# Antibody variants against the phosphocarrier protein HPr

Target, bacterial HPr (residues unprefixed): MYLEVVITNGHGLHARPAAELVERIARFDAGVQIEVGDKAASAASIMSLLALGASPGHTARITSDGPDAEEAMNAVVAVLTEDS

Starting antibody Fv (heavy chain H: and light chain L:, each numbered sequentially): VH: EVQLVESGGGLVQPGGSLRLSCAASGFKSVLYSYNWVRQAPGKGLEWVGEIRQKESSVTTHYAESVKGRFTISRDDSKNSLYLQMNSLKTEDTAVYYCARLNNLKGMRASRNLNKMPWGQGTTVTVSS VL: DIVMTQTPLSLSVTPGQPASISCKSSQSLVNIYGNTLLNWVLQKPGQSPQRLIYEASNRDSGVPDRFSGSGSGTDFTLKISRVEAEDVGVYYCMQNLEYLTFGQGTKLEIK

Co-folded model of the target and the binder:
Amino acid sequence: MYLEVVITNGHGLHARPAAELVERIARFDAGVQIEVGDKAASAASIMSLLALGASPGHTARITSDGPDAEEAMNAVVAVLTEDS
Amino acid sequence: EVQLVESGGGLVQPGGSLRLSCAASGFKSVLYSYNWVRQAPGKGLEWVGEIRQKESSVTTHYAESVKGRFTISRDDSKNSLYLQMNSLKTEDTAVYYCARLNNLKGMRASRNLNKMPWGQGTTVTVSS
Amino acid sequence: DIVMTQTPLSLSVTPGQPASISCKSSQSLVNIYGNTLLNWVLQKPGQSPQRLIYEASNRDSGVPDRFSGSGSGTDFTLKISRVEAEDVGVYYCMQNLEYLTFGQGTKLEIK
């Protein structure tokens, strides 16, 4: 499954949100990829996530595949977004 | 396939209370909002209220006709959404549906995330 | 509140003929992403509602291609190119920009 979302979290994917995402995803049986612009990262790699340069206002494309794909997608969206 | 199942409808006197349930998976997801919609006999569809999951909180909103009398809540351990209806009026007589919408307001998504499932409905009759 | 107004409120159509339903919103349904949050919902006799069209013109999965939606801003149209007996029911336009608001419904009958 895939989803495009605008990043509304004021911190984007800097160290603290990226570490939280890796921890949340680790418990799900799903392969998760995040694309921002021309860069892509596995959500299993904190270094790859930090390299995305994901910032508020950017569009992220999230791909999640596996038995827990939807649960993993929910976790990524929760970290990247904030309802104002 | 996502299924929503309403229950708890019945006959109640004016001024009475009733609690409706909607069973589904994924209520604690920021991906979706859940809505109660009702239909009085021979009438059109009327929105009753919504519940949304935010990162650290839950928000609810209600139609003016039910505000202060109806409360939407959820129980994550039972995968259930509730509509508590108090101070019921004869005008509240309707079939009550729950429906799920994605929270993304038209951002691009795969088809599995962009469905609008409805339950089968449960009937509430408010009559003396 | 966003008000949705449908016309006509009822249609009687010979099988195989086209049908057209109009919906007008009291304000623009375009969100900050440029998407138009107008939906068409069908309730067949004795059934729960089901969505046919989302974002003004996109068919839901399993919806026949004889159904098409168009319009933008505040004026919207649902067209059925060839009405079939299974199309009977009540058609609602629905906005989901701010909560949900339904039109009054258009009853489609055959003959």

All structures and effects on binding described here are computed predictions, not measurements.

## Helix contacts and their neighbours

Candidate 1. In the starting design, our first reference, H:Leu113 of CDR-H3 rests against target Met1 and Met73. What does H:p.Leu113Trp do?

Result: Predicted affinity falls, so the reference is unchanged. The variant has no reliable modelled pose, but an indole may be too bulky between the two methionines.

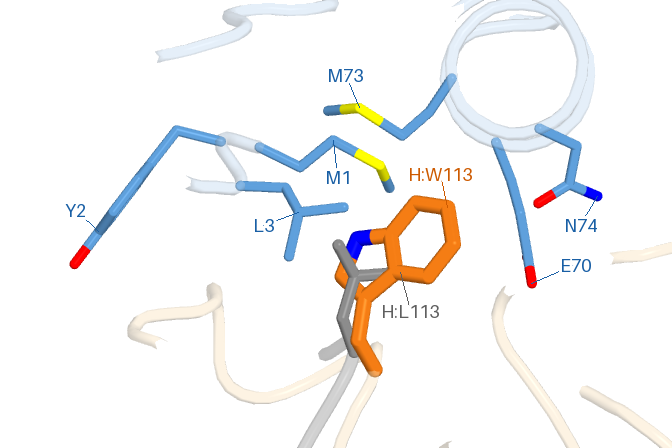
H:p.Leu113Trp near target Met1 and Met73, with the old side chain gray, the new one orange and target residues blue. Here and below, any dashes link polar atoms that lie close in one sampled model; some don't hold up in repeat predictions, and the text doesn't count them.

Candidate 2. H:Leu31 of CDR-H1 lies on the target helix at Met73, Asn74 and Val77. How does H:p.Leu31Ala fare?

Result: Predicted affinity falls, and the binder's placement is uncertain. Alanine probably cannot cover this largely nonpolar patch.

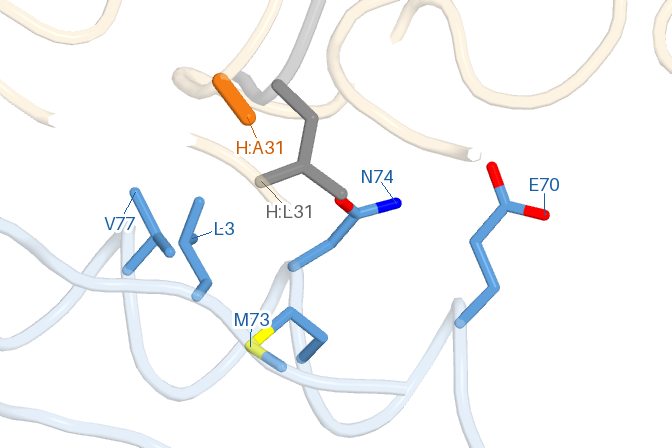
H:p.Leu31Ala beside target Met73, Asn74 and Val77.

Candidate 3. H:Tyr32 leans on target Glu70 and hydrogen-bonds to it. What follows from H:p.Tyr32Arg?

Result: There is a fall in predicted affinity, with no dependable pose. Arginine could pair with glutamate, yet opposite charge apparently does not replace the tyrosine's ring and hydroxyl.

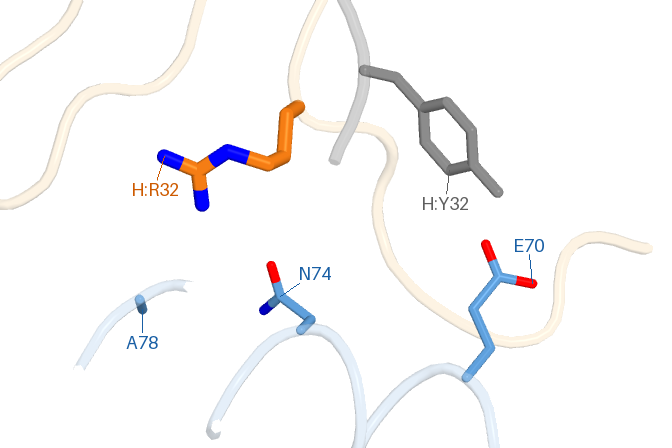
H:p.Tyr32Arg, overlaid on the reference pose, with target Glu70 and Asn74.

Candidate 4. H:Ser110 of CDR-H3 contacts target Met1 and Tyr2, bonding to the Tyr2 backbone through both its own backbone and its hydroxyl. What happens with H:p.Ser110Ala?

Result: Predicted affinity falls. The new contacts are unresolved, but loss of the hydroxyl's hydrogen bond is a likely cause.

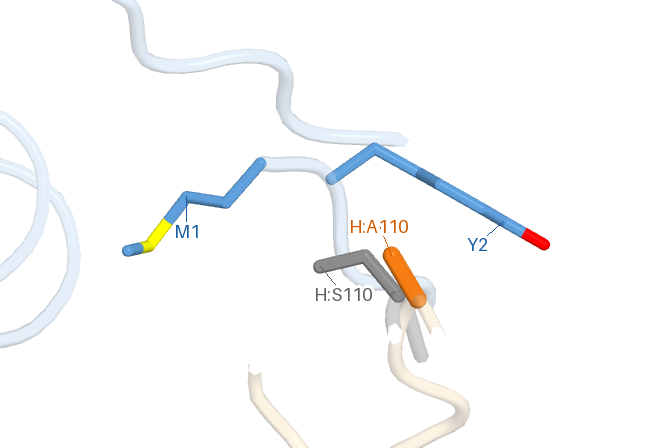
H:p.Ser110Ala next to target Met1 and Tyr2.

Candidate 5. H:Val30 covers target Val77 and Ala78 and bonds through its backbone to Asn74, while H:Tyr32 engages Glu70. In CDR-H2, H:Glu55 forms a salt bridge with target Arg24, close to the like-charged Glu20. What does H:p.Val30Leu/H:p.Tyr32Phe/H:p.Glu55Asp bring?

Result: The combination lowers predicted affinity and gives no trustworthy pose. A bulkier leucine, a missing hydroxyl or a shorter acid could each be responsible.

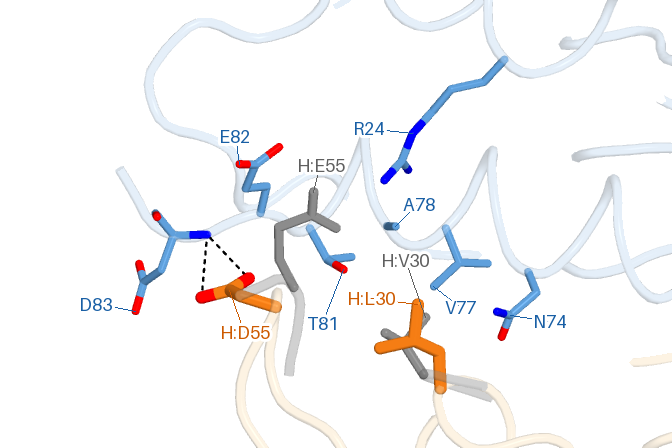
H:p.Val30Leu/H:p.Glu55Asp with target Arg24, Asn74, Val77 and Ala78.

Candidate 6. How does H:p.Tyr32Ala, replacing the tyrosine bonded to target Glu70, compare with the reference?

Result: Predicted affinity falls, leaving the docking uncertain. Together with the arginine variant, this suggests that tyrosine's combination of packing and hydrogen bonding matters.

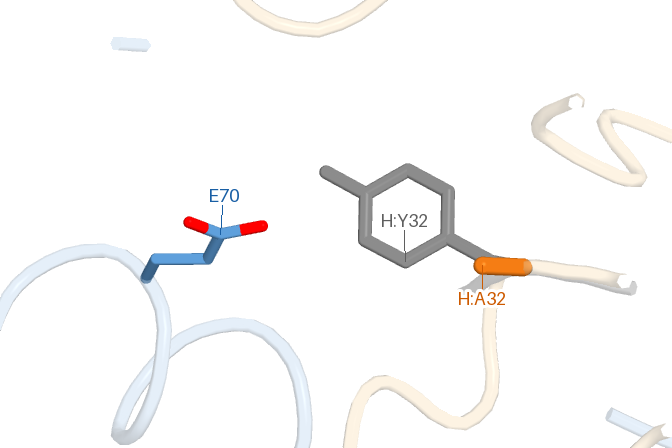
H:p.Tyr32Ala opposite target Glu70.

## Around the target's first strand

Candidate 7. H:Tyr32 meets target Glu70, H:Ser110 meets Met1 and Tyr2, and L:Tyr33 of CDR-L1 touches Val6. What comes of H:p.Tyr32Val/H:p.Ser110Thr/L:p.Tyr33Asn?

Result: Predicted affinity falls, and no pose is convincing. Removing the aromatic rings or adding a branch beside the target strand may hurt, but these effects cannot be separated.

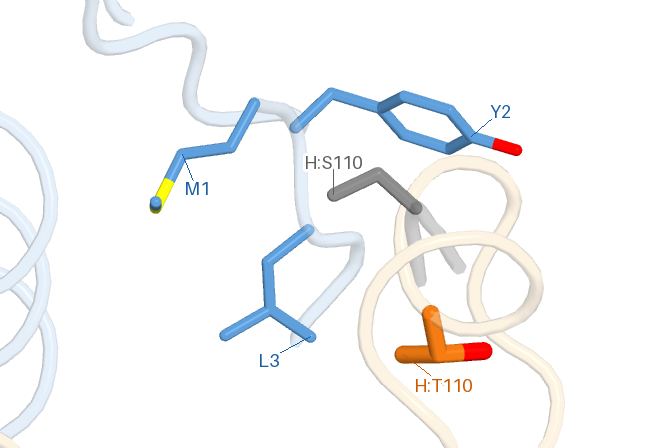
H:p.Ser110Thr, overlaid on the reference pose, with target Met1, Tyr2 and Leu3.

Candidate 8. In CDR-H3, H:Met107 lies across target Glu4, Val5 and Val6, H:Arg108 pairs backbones with Glu4, and H:Asn112 has no stable partner. What does H:p.Met107Ile/H:p.Arg108Lys/H:p.Asn112Glu do?

Result: Predicted affinity rises, and this becomes the reference. H:Ile107 only grazes target Glu4 and Thr59, H:Lys108 keeps the backbone bond and packing at Glu4, and H:Glu112 now rests on Met1. That added contact may help, though no single mutation can take the credit.

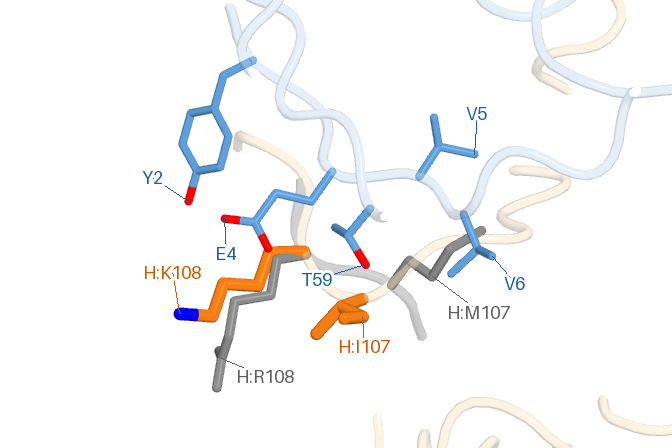
H:p.Met107Ile/H:p.Arg108Lys with target Glu4, Val5, Val6 and Thr59.

Candidate 9. H:Ser110 still sits against target Met1 and bonds to the Tyr2 backbone. How does H:p.Ser110Val fare?

Result: Predicted affinity falls sharply, with no reliable pose. Like alanine, valine lacks the hydroxyl, and its branching may also crowd the paired backbones.

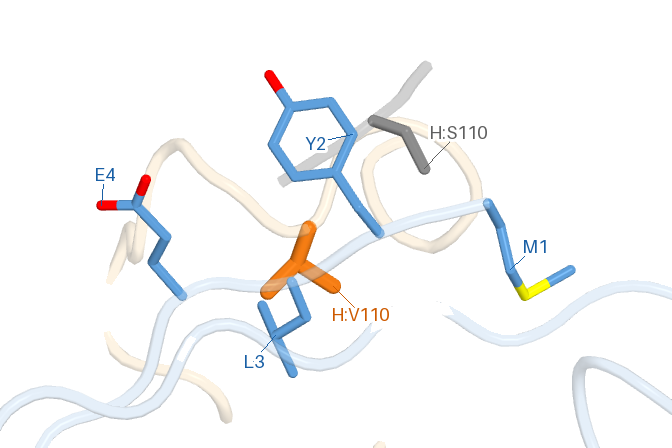
H:p.Ser110Val, overlaid on the reference pose, along target Met1 to Glu4.

Candidate 10. H:Val30 and H:Leu31 cover the target helix around Asn74 and Val77, while H:Ser110 holds Tyr2. What follows from H:p.Val30Thr/H:p.Leu31Ile/H:p.Ser110Thr?

Result: The fall in predicted affinity is large, and the contacts cannot be assigned. Added polarity or altered shape against the helix could contribute, as could threonine's extra methyl beside the strand.

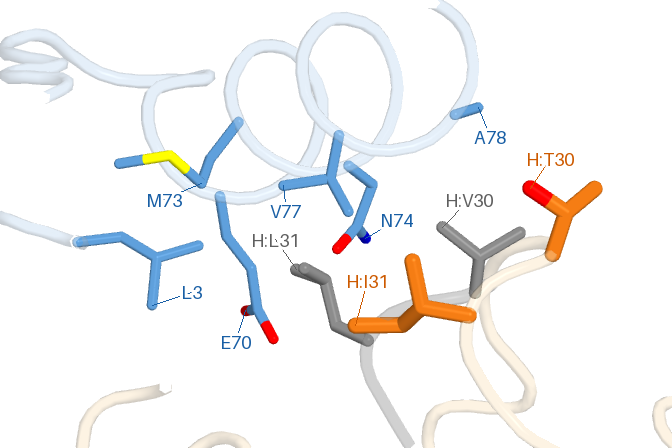
H:p.Val30Thr/H:p.Leu31Ile against target Met73, Asn74, Val77 and Ala78.

Candidate 11. H:Gly106 of CDR-H3 only brushes target Glu4. What happens with H:p.Gly106Ile?

Result: Predicted affinity rises sharply, and the mutation joins the reference. H:Ile106 packs against target Leu3, probably burying nonpolar surface and perhaps stiffening the loop. Elsewhere, H:Lys28 gains a salt bridge to target Glu70 and contact with Glu71. H:Ser29 loses its bond to Asn74, and H:Glu55 is no longer close to Glu20.

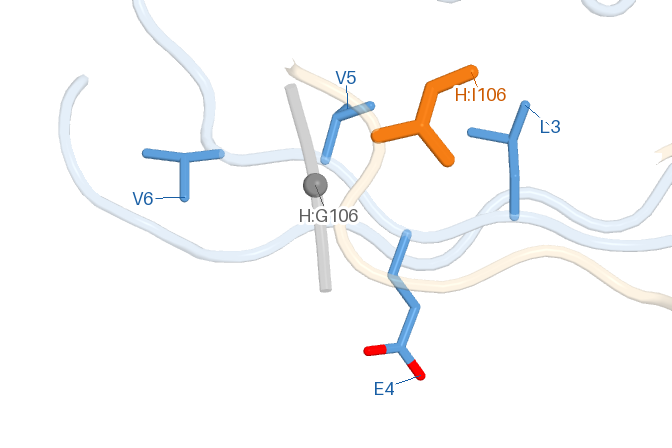
H:p.Gly106Ile along target Leu3 to Val6.

## The rim and the adjoining loops

Candidate 12. H:Asn102 of CDR-H3 makes no lasting contact with the target. What does H:p.Asn102Leu bring?

Result: Predicted affinity rises, making this the reference. Leucine has no steady target partner either, so contacts do not explain the gain. An effect on loop shape is possible.

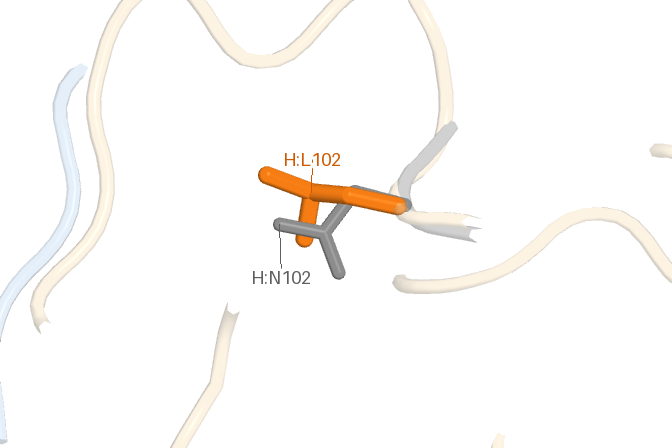
H:p.Asn102Leu, with no target residue near enough to draw.

Candidate 13. H:Ser56 of CDR-H2 touches Glu82 in a target loop. How does H:p.Ser56Asp compare?

Result: Predicted affinity holds about level, and the reference stays. H:Asp56 puts a negative charge near Glu82, and H:Lys28 loses its helix packing. Meanwhile H:Ser29 bonds to target Asn74 and H:Glu55 forms a salt bridge with Arg24, so gains and losses may cancel.

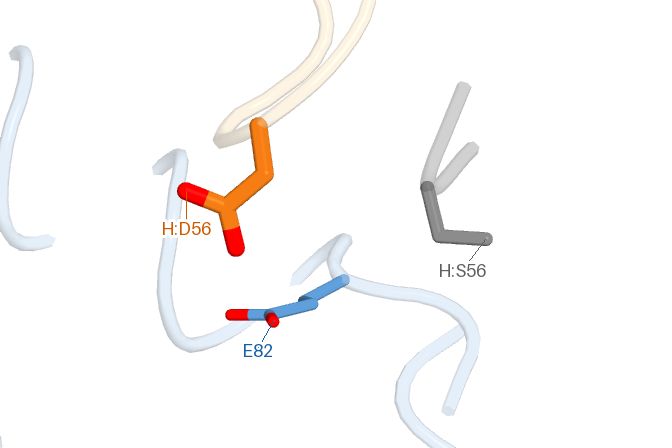
H:p.Ser56Asp near target Glu82, with the reference binder overlaid on the new pose.

Candidate 14. H:Ala109 of CDR-H3 lightly touches target Tyr2 and Leu3. What comes of H:p.Ala109Trp?

Result: Predicted affinity falls steeply. Tryptophan still only skims those residues, and H:Lys28 loses its helix packing. New interactions of H:Ser29, H:Lys54 and H:Glu55 with target Asn74, Asp83 and Arg24, respectively, do not compensate. The bulky ring may shift the binder without finding a pocket.

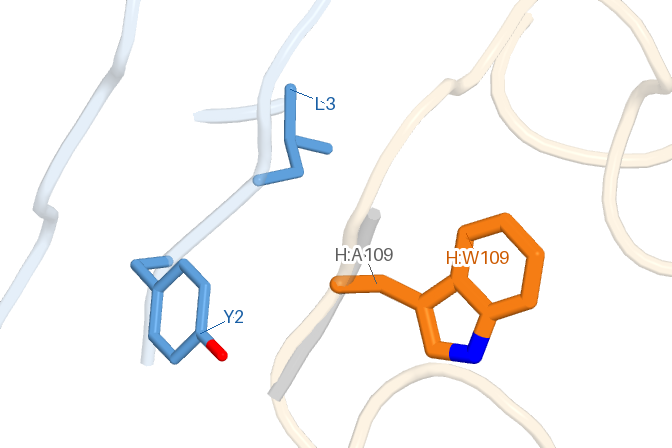
H:p.Ala109Trp beside target Tyr2 and Leu3.

Candidate 15. With H:Ser56 resting against target Glu82, what does H:p.Ser56Gly do?

Result: A large fall in predicted affinity follows. Glycine keeps no stable target contact. Since aspartate is tolerated, having a side chain here may matter, perhaps by limiting the loop's flexibility.

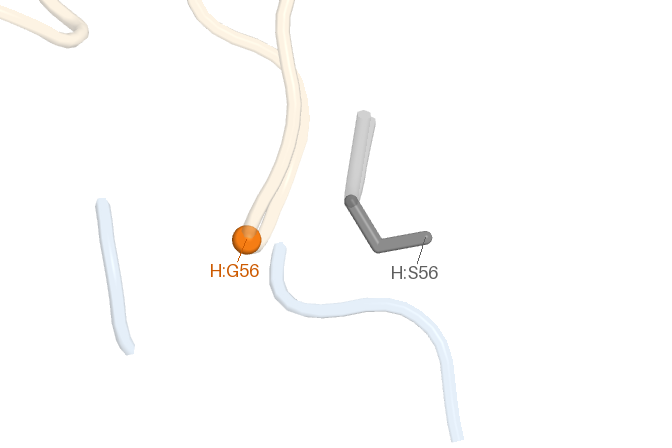
H:p.Ser56Gly, with the reference binder overlaid on the new pose and no target residue near enough to draw.

## Strand edge and helix face

Candidate 16. In the current reference, H:Ile107 pairs backbones with target Glu4 and packs along Glu4, Val5 and Val6. How does H:p.Ile107Leu fare?

Result: Predicted affinity falls sharply. Leucine contacts target Leu3 and Val5 without the backbone bond, and H:Lys28 loses its helix packing, although H:Ser29 bonds to Asn74. Isoleucine, which branches nearer the backbone, may better support strand pairing in this version of the loop.

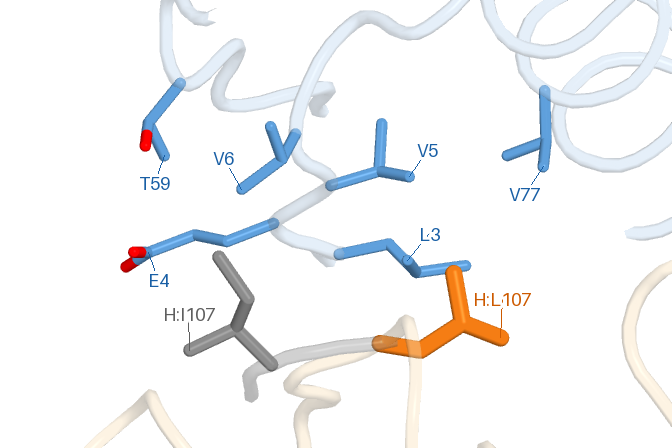
H:p.Ile107Leu with target Leu3, Glu4, Val5 and Val6.

Candidate 17. H:Lys28 of CDR-H1 lies along target Glu70, Glu71 and Asn74, forming a salt bridge with Glu70. What happens with H:p.Lys28Tyr?

Result: Predicted affinity falls. Tyrosine covers the same residues and hydrogen-bonds to Glu71, but the salt bridge is gone. This acidic patch appears to prefer a positive charge at this position.

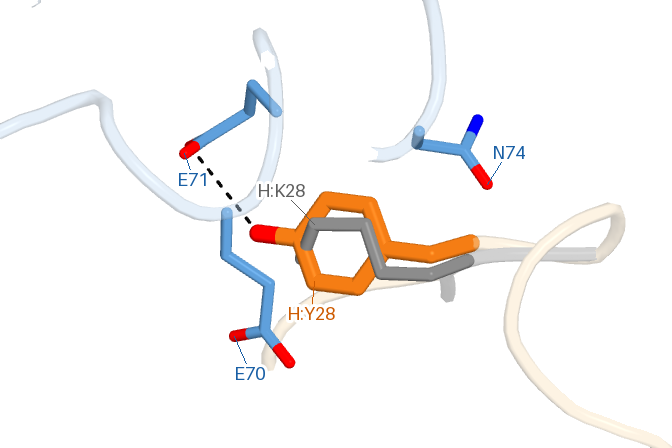
H:p.Lys28Tyr against target Glu70, Glu71 and Asn74.

## The whole interface

The best design is candidate 12, with predicted affinity far above that of the start. It carries H:p.Asn102Leu/H:p.Gly106Ile/H:p.Met107Ile/H:p.Arg108Lys/H:p.Asn112Glu, and its interface is modelled with confidence.

Its sequence: VH: EVQLVESGGGLVQPGGSLRLSCAASGFKSVLYSYNWVRQAPGKGLEWVGEIRQKESSVTTHYAESVKGRFTISRDDSKNSLYLQMNSLKTEDTAVYYCARLLNLKIIKASRELNKMPWGQGTTVTVSS VL: DIVMTQTPLSLSVTPGQPASISCKSSQSLVNIYGNTLLNWVLQKPGQSPQRLIYEASNRDSGVPDRFSGSGSGTDFTLKISRVEAEDVGVYYCMQNLEYLTFGQGTKLEIK

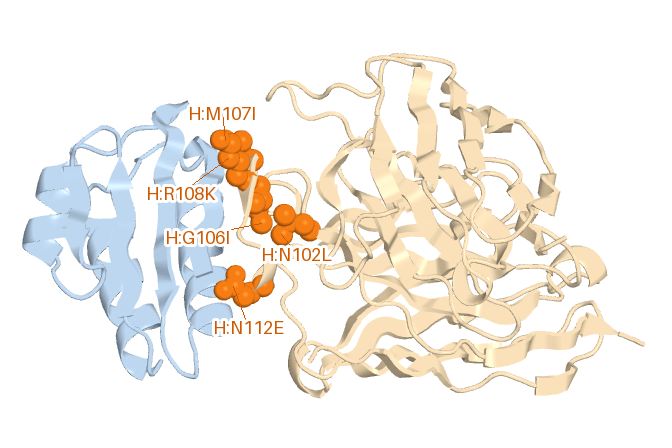
The whole complex, with the target pale blue, the binder pale orange and side chains that differ from the start as orange spheres.

Along the target's first strand, the predictions favor backbone pairing by H:Ile107 and H:Lys108 with Glu4, and by H:Ser110 with Tyr2. They also favor a hydrophobic side chain over target Leu3, as H:Ile106 provides, isoleucine over leucine at H:107, and serine's small hydroxyl side chain at H:110.

On the helix, they favor the aliphatic H:Leu31 and H:Leu113 around target Met73, with H:Val30 alongside on Val77. Target Glu70 is best served by the positive H:Lys28 and the ring and hydroxyl of H:Tyr32. At the rim, H:56 accepts serine or aspartate, and leucine is preferred to asparagine at H:102.

The predictions argue against tryptophan at H:109 or H:113, glycine at H:56, and trimming H:Leu31, H:Tyr32 or H:Ser110 to alanine. Where the backbones pair, even a conservative mutation can cost much predicted affinity.